# Nanobody design against the response regulator PleD

This site on the response regulator PleD poses a mixed chemical problem: its largely helical surface sets hydrophobic side chains among glutamines and charges of both signs. A binder must cover the greasy parts without stranding the polar groups. All structures and binding effects here are computed predictions, not measurements.

Target sequence, possibly a single domain: MTTKRILIIDDDDGVRDIIQISLEVAAGWEVITACCGTEGLQLAQSEQPDAILLDVMMPDMDGATTFKRLQANPATQQIPTILLTAKAKMSEKQQFIALGVTGVITKPFEAMDLVDQIRTLLRWTN

Starting nanobody: QVQLQESGGGVVGPGGSLRLACAFSGRSISGYTVAWFRQTPGEERDFVAAIRGFNLKPSYGDFVEGRFTITRDNAKNTVNLQMNFLKPEDTADYYCAADDPSDDSLGFNYWGQGTQVTVSS

Modelled complex:
């Protein structure tokens, strides 16, 4: 079992904390947190995580802008990104996938299910 | 203003091949992410294939991976979808769409009118 490093980019302190605890406790993964898109871009490049969880609705630099900048940077474009979003109609999810998003997790999510959802979307094993 | 026009649809037997083209006009295709979607009556659109503007890396929907190939021809200002080993389930209207690299939204800004692909059993 390989230890994974996950970058969480979300401006909500409570959501970040819940995700961090869930991933660390349930999977033993290392979690890196960013409170905004700008910090997230910097940490994605410097820390080279195995995956990114990215909140769509953030002030200042929103998730859409953050994702497009991740894709435009050769140093981070290979890192799979899962979107966290409250609005995810099937038609929207298909467009997100077409733009290079690896997967979508709808808010509110069940913290107990989060590791399994991430593993499924990224095709990771235990 | 960017405009997209699909071509290459038609009728083919099972196991056959078709090559769809998406022609850009108004601007260079360079930098745009271009994707193909398909839709059957009464269903939502399904992602088929995309080619990214920055690195030209293709991606495919799970159910069509391996049979289709998306390519970009910057000189002709087109994106092509080579479809091989076609099945009756591939029968649909196929749409080309483009995402403007200067737009900060997650979605496709420009859509073609569609081209029909019919795979008769």
């Amino acid at each position: 079992m390989t230890t994974k490093r996950i970058l969480i980019i979300d401006d909500d302190d409570g959501v970040r904390d819940i995700i961090q605890i869930s991933l660390e406790v349930a999977a033993g993964w290392e979690v890196i947190t960013a409170c905004c898109g700008t910090e997230g871009l910097q940490l994605a490049q410097s820390e080279q995580p195995d995956a990114i969880l990215l909140d769509v609705m953030m002030p200042d630099m929103d998730g859409a802008t953050t994702f497009k900048r991740l894709q435009a940077n050769p140093a981070t474009q290979q890192i799979p990104t899962i979107l966290l979003t409250a609005k995810a109609k099937m038609s929207e999810k298909q467009q997100f996938i077409a733009l290079g998003v690896t997967g979508v997790i709808t808010k509110p999510f069940e913290a107990m299910d989060l590791v399994d959802q991430i593993r499924t979307l990224l095709r990771w094993t235990n | 203003q960017v405009q997209l026009q699909e071509s290459g649809g038609g009728v083919v037997g099972p196991g056959g091949s078709l090559r769809l083209a998406c022609a850009f006009s108004g601007r260079s295709i360079s930098g745009y992410t271009v994707a193909w979607f398909r839709q059957t009556p009464g269903e939502e659109r399904d992602f088929v294939a995309a080619i990214r503007g920055f690195n030209l890396k293709p991606s495919y929907g799970d159910f069509v991976e391996g049979r289709f190939t998306i390519t970009r021809d910057n000189a002709k200002n087109t994106v092509n979808l080579q479809m091989n080993f076609l099945k009756p389930e591939d029968t649909a209207d196929y749409y080309c769409a483009a995402d403007d690299p200067s737009d900060d939204s997650l979605g496709f800004n420009y859509w073609g009118q569609g081209t029909q692909v019919t795979v008769s059993s």

Numbering is sequential along each chain, not by an antibody scheme. Every change is in the nanobody, and each candidate is compared with the current lead, initially the starting design.

At the start, framework Phe37 and Phe47 and CDR3 Leu106 and Phe108 cover the target's Gln94–Leu99 stretch. CDR3 Asp99 forms a salt bridge with target Lys68.

## T33V/A35I/D104Y/S105W

T33V/A35I/D104Y/S105W is predicted to weaken binding sharply, leaving no reliable pose. In the lead, CDR1 Thr33 rests on target Leu99, and the backbone of CDR3 Ser105 hydrogen-bonds to target Lys68. Three changes add considerable bulk, so crowding is plausible, though none is tested alone.

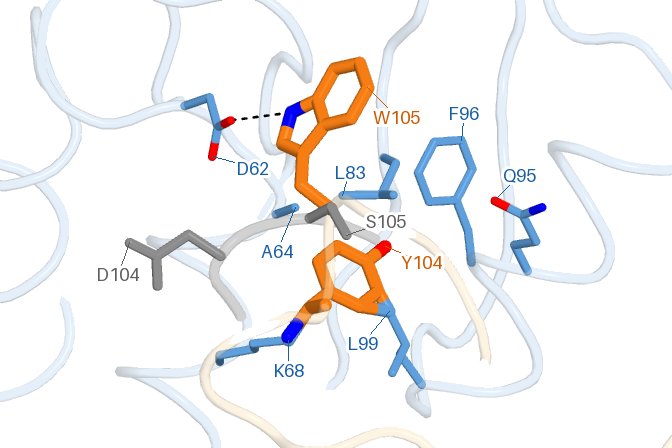
S105W and D104Y near target Asp62, Ala64 and Lys68, with old side chains gray, new ones orange and target residues blue. These views use one predicted model apiece and draw its polar contacts as dashes; the text follows the consensus of the predictions, so the two can differ.

## T33D/A50L/D100N/D104I

With T33D/A50L/D100N/D104I, predicted binding is essentially unchanged. CDR2 Leu50 meets target Ala98 as alanine did, while Asp33 largely lets go of target Leu99. Leu106 gains target Phe67 but framework contacts are lost, perhaps an even trade. The lead stays.

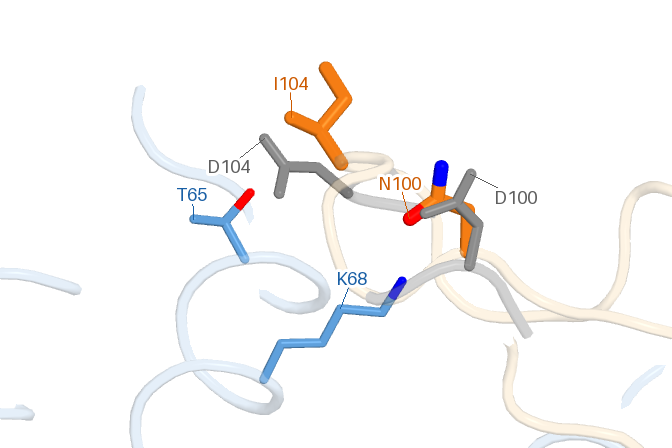
D104I and D100N beside target Thr65 and Lys68.

## R52N/G107L

R52N/G107L is predicted to strengthen binding and becomes the current lead. In CDR2, Asn52 keeps arginine's hydrogen bond to target Gln71, although Asn55 loses its bond to target Gln77. In CDR3, Leu107 packs against target Glu92 and Gln95, where glycine offered almost nothing. Covering their side-chain carbons may help, but the two changes share the credit.

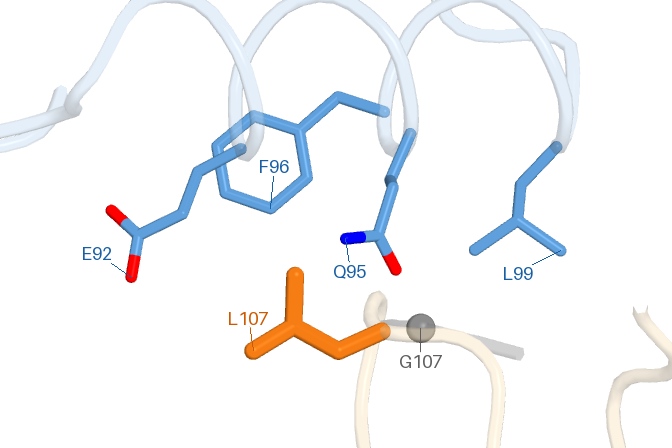
G107L among target Glu92, Gln95, Phe96 and Leu99.

## F54I/D104F

F54I/D104F makes the nanobody less likely to bind, by the model. CDR2 Phe54 lies against target Lys68, Gln71 and Ala72, whereas Ile54 only grazes the surface. Phe104 removes a like-charge pairing with target Asp62 and reaches target Lys68, Arg69 and Ala72, but Asn52 and Ser105 lose hydrogen bonds. The new ring may be displacing its neighbours.

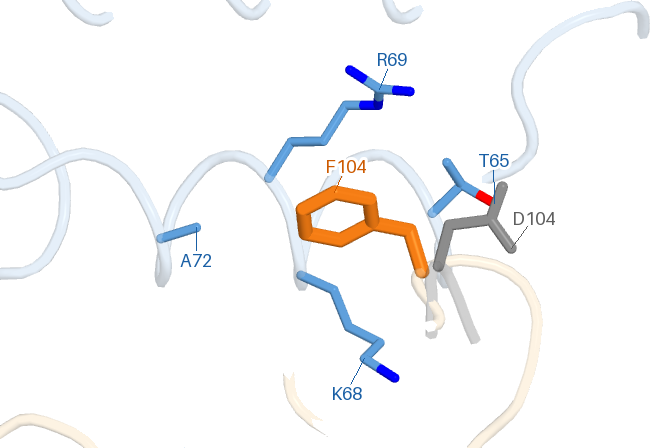
D104F near target Thr65, Lys68, Arg69 and Ala72, with the old binder laid onto the new pose.

## A50V/L107F

The model expects A50V/L107F to impair binding. Val50 still contacts target Ala98, while Phe107 keeps target Glu92 but exchanges Gln95 for Phe96. Since position 50 accepted leucine in an earlier combination, the ring at 107 is the likelier cause, though valine's branching could matter.

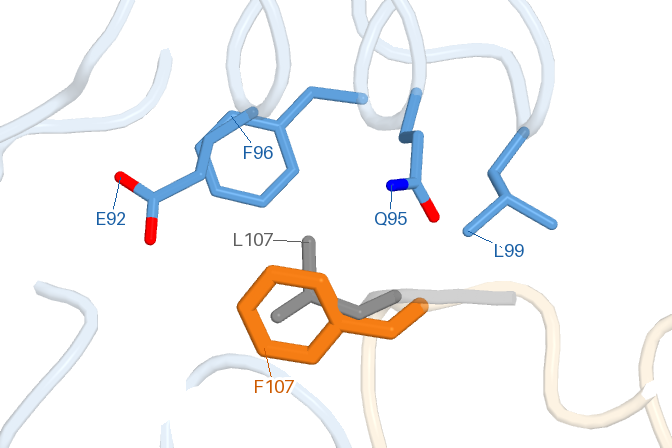
L107F with target Glu92, Gln95 and Phe96.

## D99V/L107K

Predicted binding diminishes greatly with D99V/L107K, and no dependable pose emerges. Valine cannot replace Asp99's polar link to target Lys68, and lysine puts a charge where Leu107 supplies hydrophobic packing. Either could be responsible.

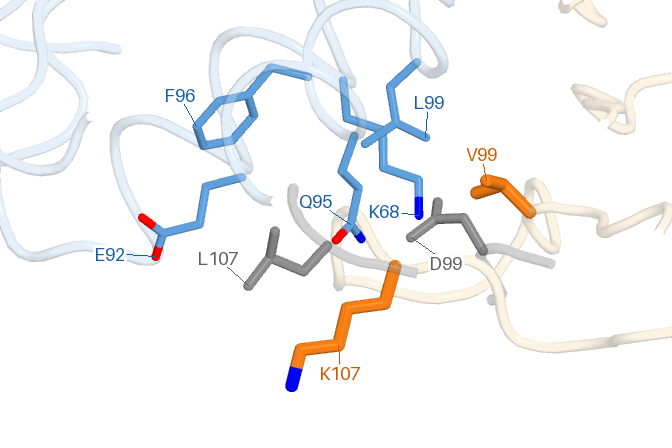
L107K and D99V with target Lys68, Glu92, Gln95 and Leu99.

## F54L/P101V

F54L/P101V is predicted to boost binding and is carried forward. Leu54 retains phenylalanine's contacts with target Lys68, Gln71 and Ala72. Val101 only brushes that lysine, but neighbouring Asp100 gains a backbone hydrogen bond to it. Removing proline may let CDR3 settle around the lysine, although the changes are not separated.

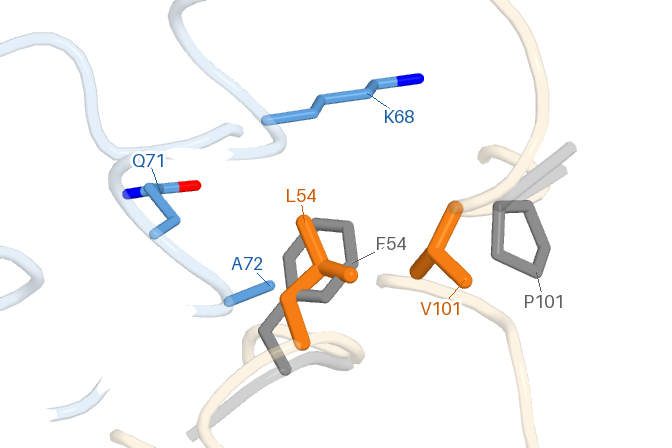
F54L and P101V near target Lys68, Gln71 and Ala72.

## T33M/A50L/D103E/L107I

By the model, T33M/A50L/D103E/L107I leaves the nanobody far less likely to bind. The changes disturb packing on target Leu99, Ala98, Glu92 and Gln95, and lengthen residue 103, whose backbone bonds to target Lys68. Without a trustworthy pose, contacts cannot identify the cause.

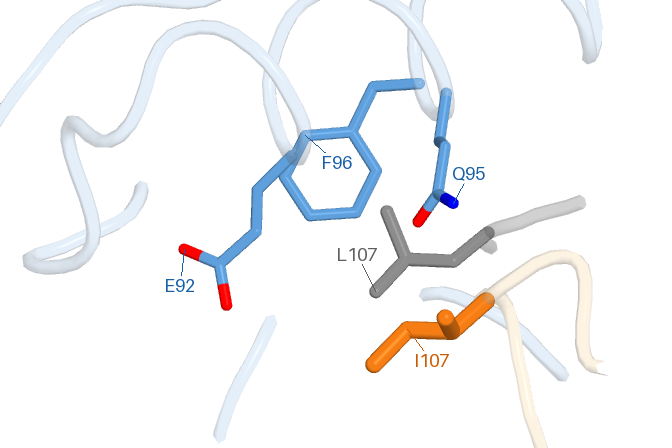
L107I beside target Glu92, Gln95 and Phe96.

## L54R/N55L/S59D/L107I

L54R/N55L/S59D/L107I is predicted to impair binding severely, again with no reliable pose. Arginine replaces the leucine lying against target Lys68, which could create repulsion. Ile107 also appears in the previous candidate, making its branching near the backbone a suspect, though an unproven one.

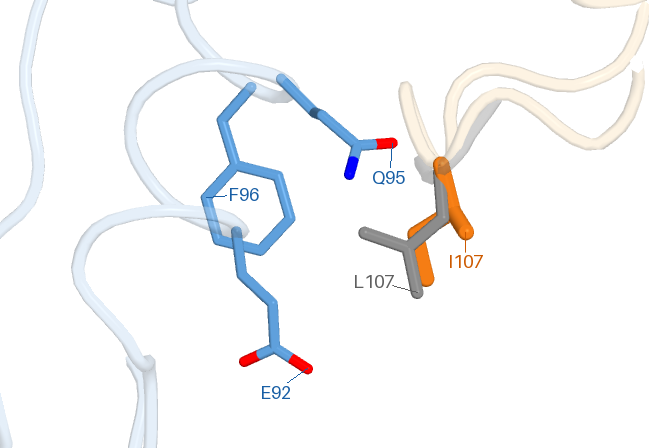
L107I near target Glu92, Gln95 and Phe96, with the variant laid onto the earlier design's pose.

## A35I/N52V/L54F/F108I

For A35I/N52V/L54F/F108I, the model predicts much weaker binding and settles on no pose. Valine cannot make Asn52's hydrogen bonds to target Gln71 and the Leu99 backbone. Isoleucine removes the ring that Phe108 spreads over target Gln95, Ala98 and Leu99. Phe54 is accommodated in earlier leads, so it is a less likely cause.

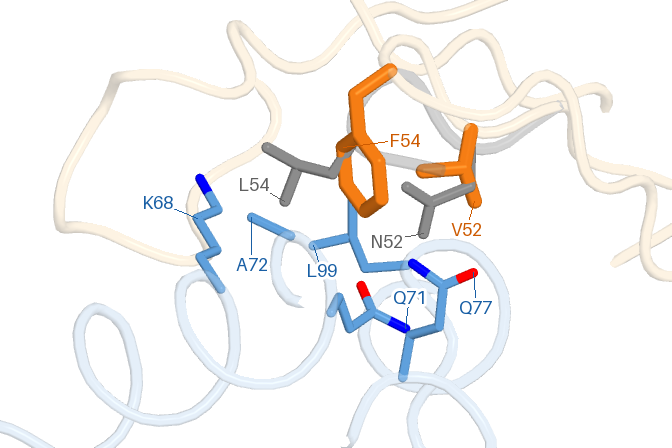
L54F and N52V near target Lys68, Gln71 and Leu99, with the variant laid onto the earlier design's pose.

## L56G/D99E/D100S/D103S

L56G/D99E/D100S/D103S leaves predicted binding about level and is not kept. Glu99 loses the salt bridge to target Lys68 and Ser100 loses the backbone bond, while Ser103 preserves its own. Framework Glu44 gains contacts with target Met90, which may compensate. The salt bridge appears dispensable here.

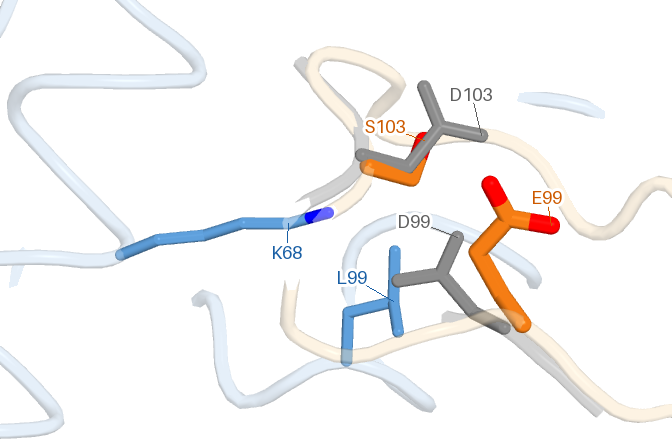
D99E and D103S with target Lys68 and Leu99.

## S59R/D103S/L106T/L107F

S59R/D103S/L106T/L107F is expected to diminish binding. Leu106 spans target Ala64, Phe96 and Leu99, but the smaller, polar threonine reaches only Ala64. Thr33 and Asn52 also lose target Leu99. New hydrogen bonds from CDR2 Arg59 to the target backbone, and a salt bridge from Asp104 to target Arg69, apparently fail to make up for these losses.

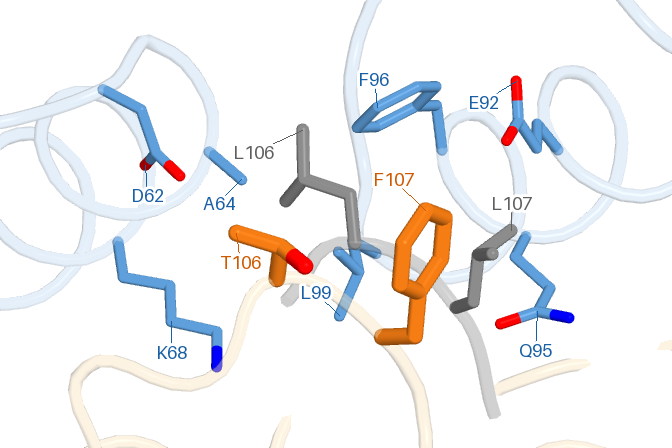
L106T and L107F near target Ala64, Glu92, Phe96 and Leu99.

## L54I/D104N

L54I/D104N makes no clear difference to predicted binding, so the lead stands. Ile54 keeps leucine's contacts, suggesting that its earlier retreat depended on context, such as the accompanying Phe104. Asn104 trades the like-charge pairing with target Asp62 for a hydrogen bond to target Thr65, without evident benefit.

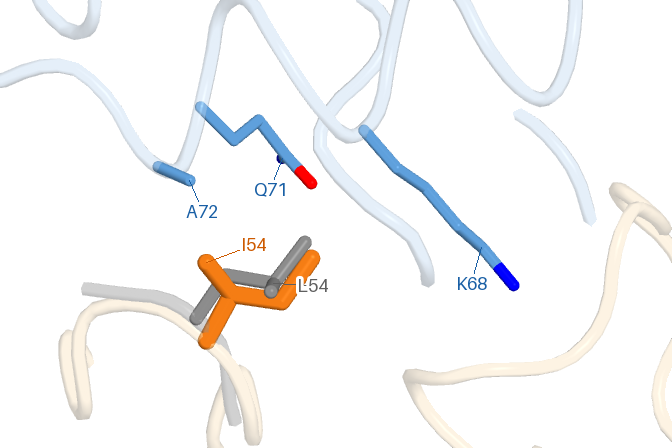
L54I against target Lys68, Gln71 and Ala72.

## P58L/D99N/D103S/N109D

P58L/D99N/D103S/N109D is predicted to improve binding and takes over as the current lead. Asn99 replaces the salt bridge to target Lys68 with a hydrogen bond and still packs on target Leu99. Ser103 adds a side-chain bond to the lysine alongside its backbone one. Neutral partners may suit this crowded spot, as they cost less to desolvate. However, D103S brings no gain in two earlier combinations, and Leu58 and Asp109 could act indirectly despite lacking steady target contacts.

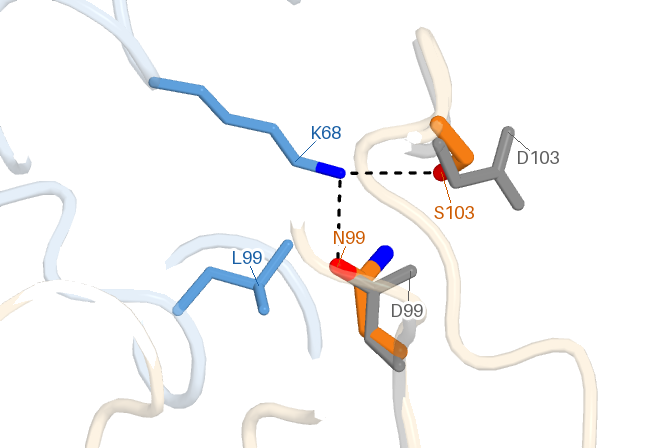
D99N and D103S with target Lys68 and Leu99.

## V34I/N52G

The model expects weaker binding from V34I/N52G. CDR1 position 34 has no steady target contact either way, but Gly52 loses asparagine's hydrogen bond to the target Leu99 backbone. Leu54 and Asn55 also release target Gln71, suggesting that Asn52 helps position CDR2.

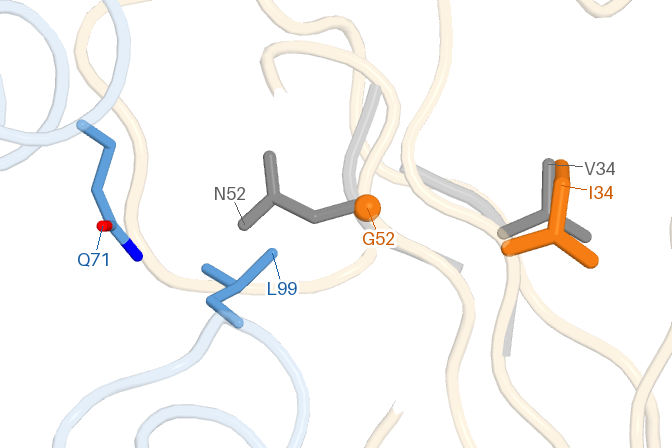
N52G and V34I with target Gln71 and Leu99.

## S59T/S105R

Predicted binding holds roughly steady with S59T/S105R, and the lead is retained. Thr59 merely grazes target Ile97. Arg105 keeps serine's backbone bond to target Lys68, an interaction that needs no particular side chain.

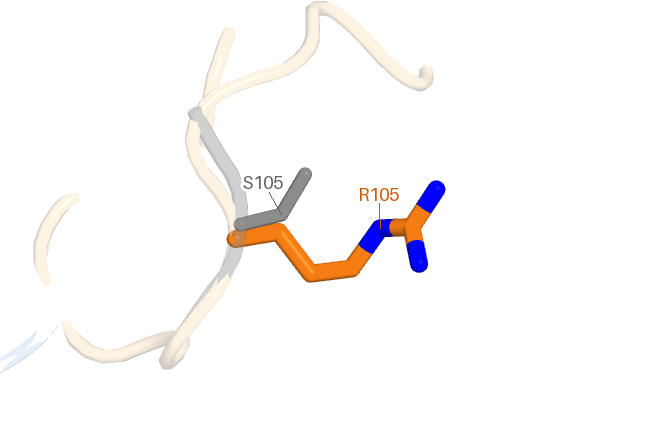
S105R, with no target residue close enough to be drawn.

## The final design

The best design overall combines R52N/G107L, F54L/P101V and P58L/D99N/D103S/N109D. It is predicted to bind far better than the start, with a confidently modelled interface.

Final sequence: QVQLQESGGGVVGPGGSLRLACAFSGRSISGYTVAWFRQTPGEERDFVAAINGLNLKLSYGDFVEGRFTITRDNAKNTVNLQMNFLKPEDTADYYCAANDVSSDSLLFDYWGQGTQVTVSS

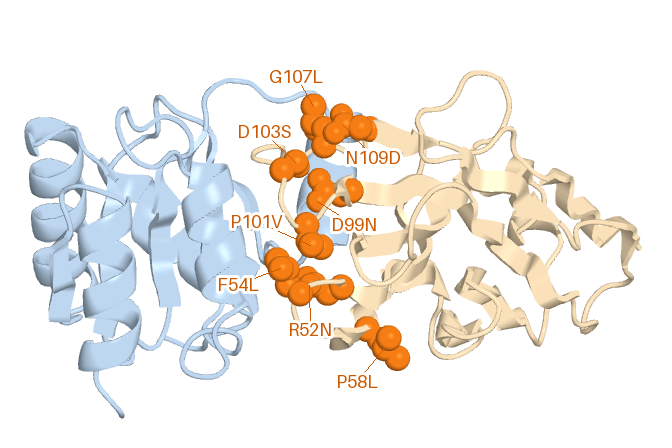
The final complex, with the target pale blue, the binder pale orange and side chains that differ from the start as orange spheres.

## What PleD wants from a binder

The predictions favor hydrophobic cover over the target's Glu92–Leu99 stretch, supplied by binder Phe37, Phe47, Leu106, Leu107 and Phe108. Target Lys68 is best served by a cluster of hydrogen bonds, from the side chains of binder Asn99 and Ser103 and the backbone at 100, 103 and 105. In CDR2, the model favors asparagine at 52 for hydrogen bonding, and leucine or isoleucine at 54 against target Gln71 and Ala72.

Candidates fare worse when they shrink binder Leu106 or Phe108, put valine or glycine at 52, put valine at 99, enlarge Ala35 to isoleucine, or place an aromatic ring at 104. The same holds for replacing Leu107 with phenylalanine, isoleucine or lysine. All these changes come in combinations, so each warning is an inference.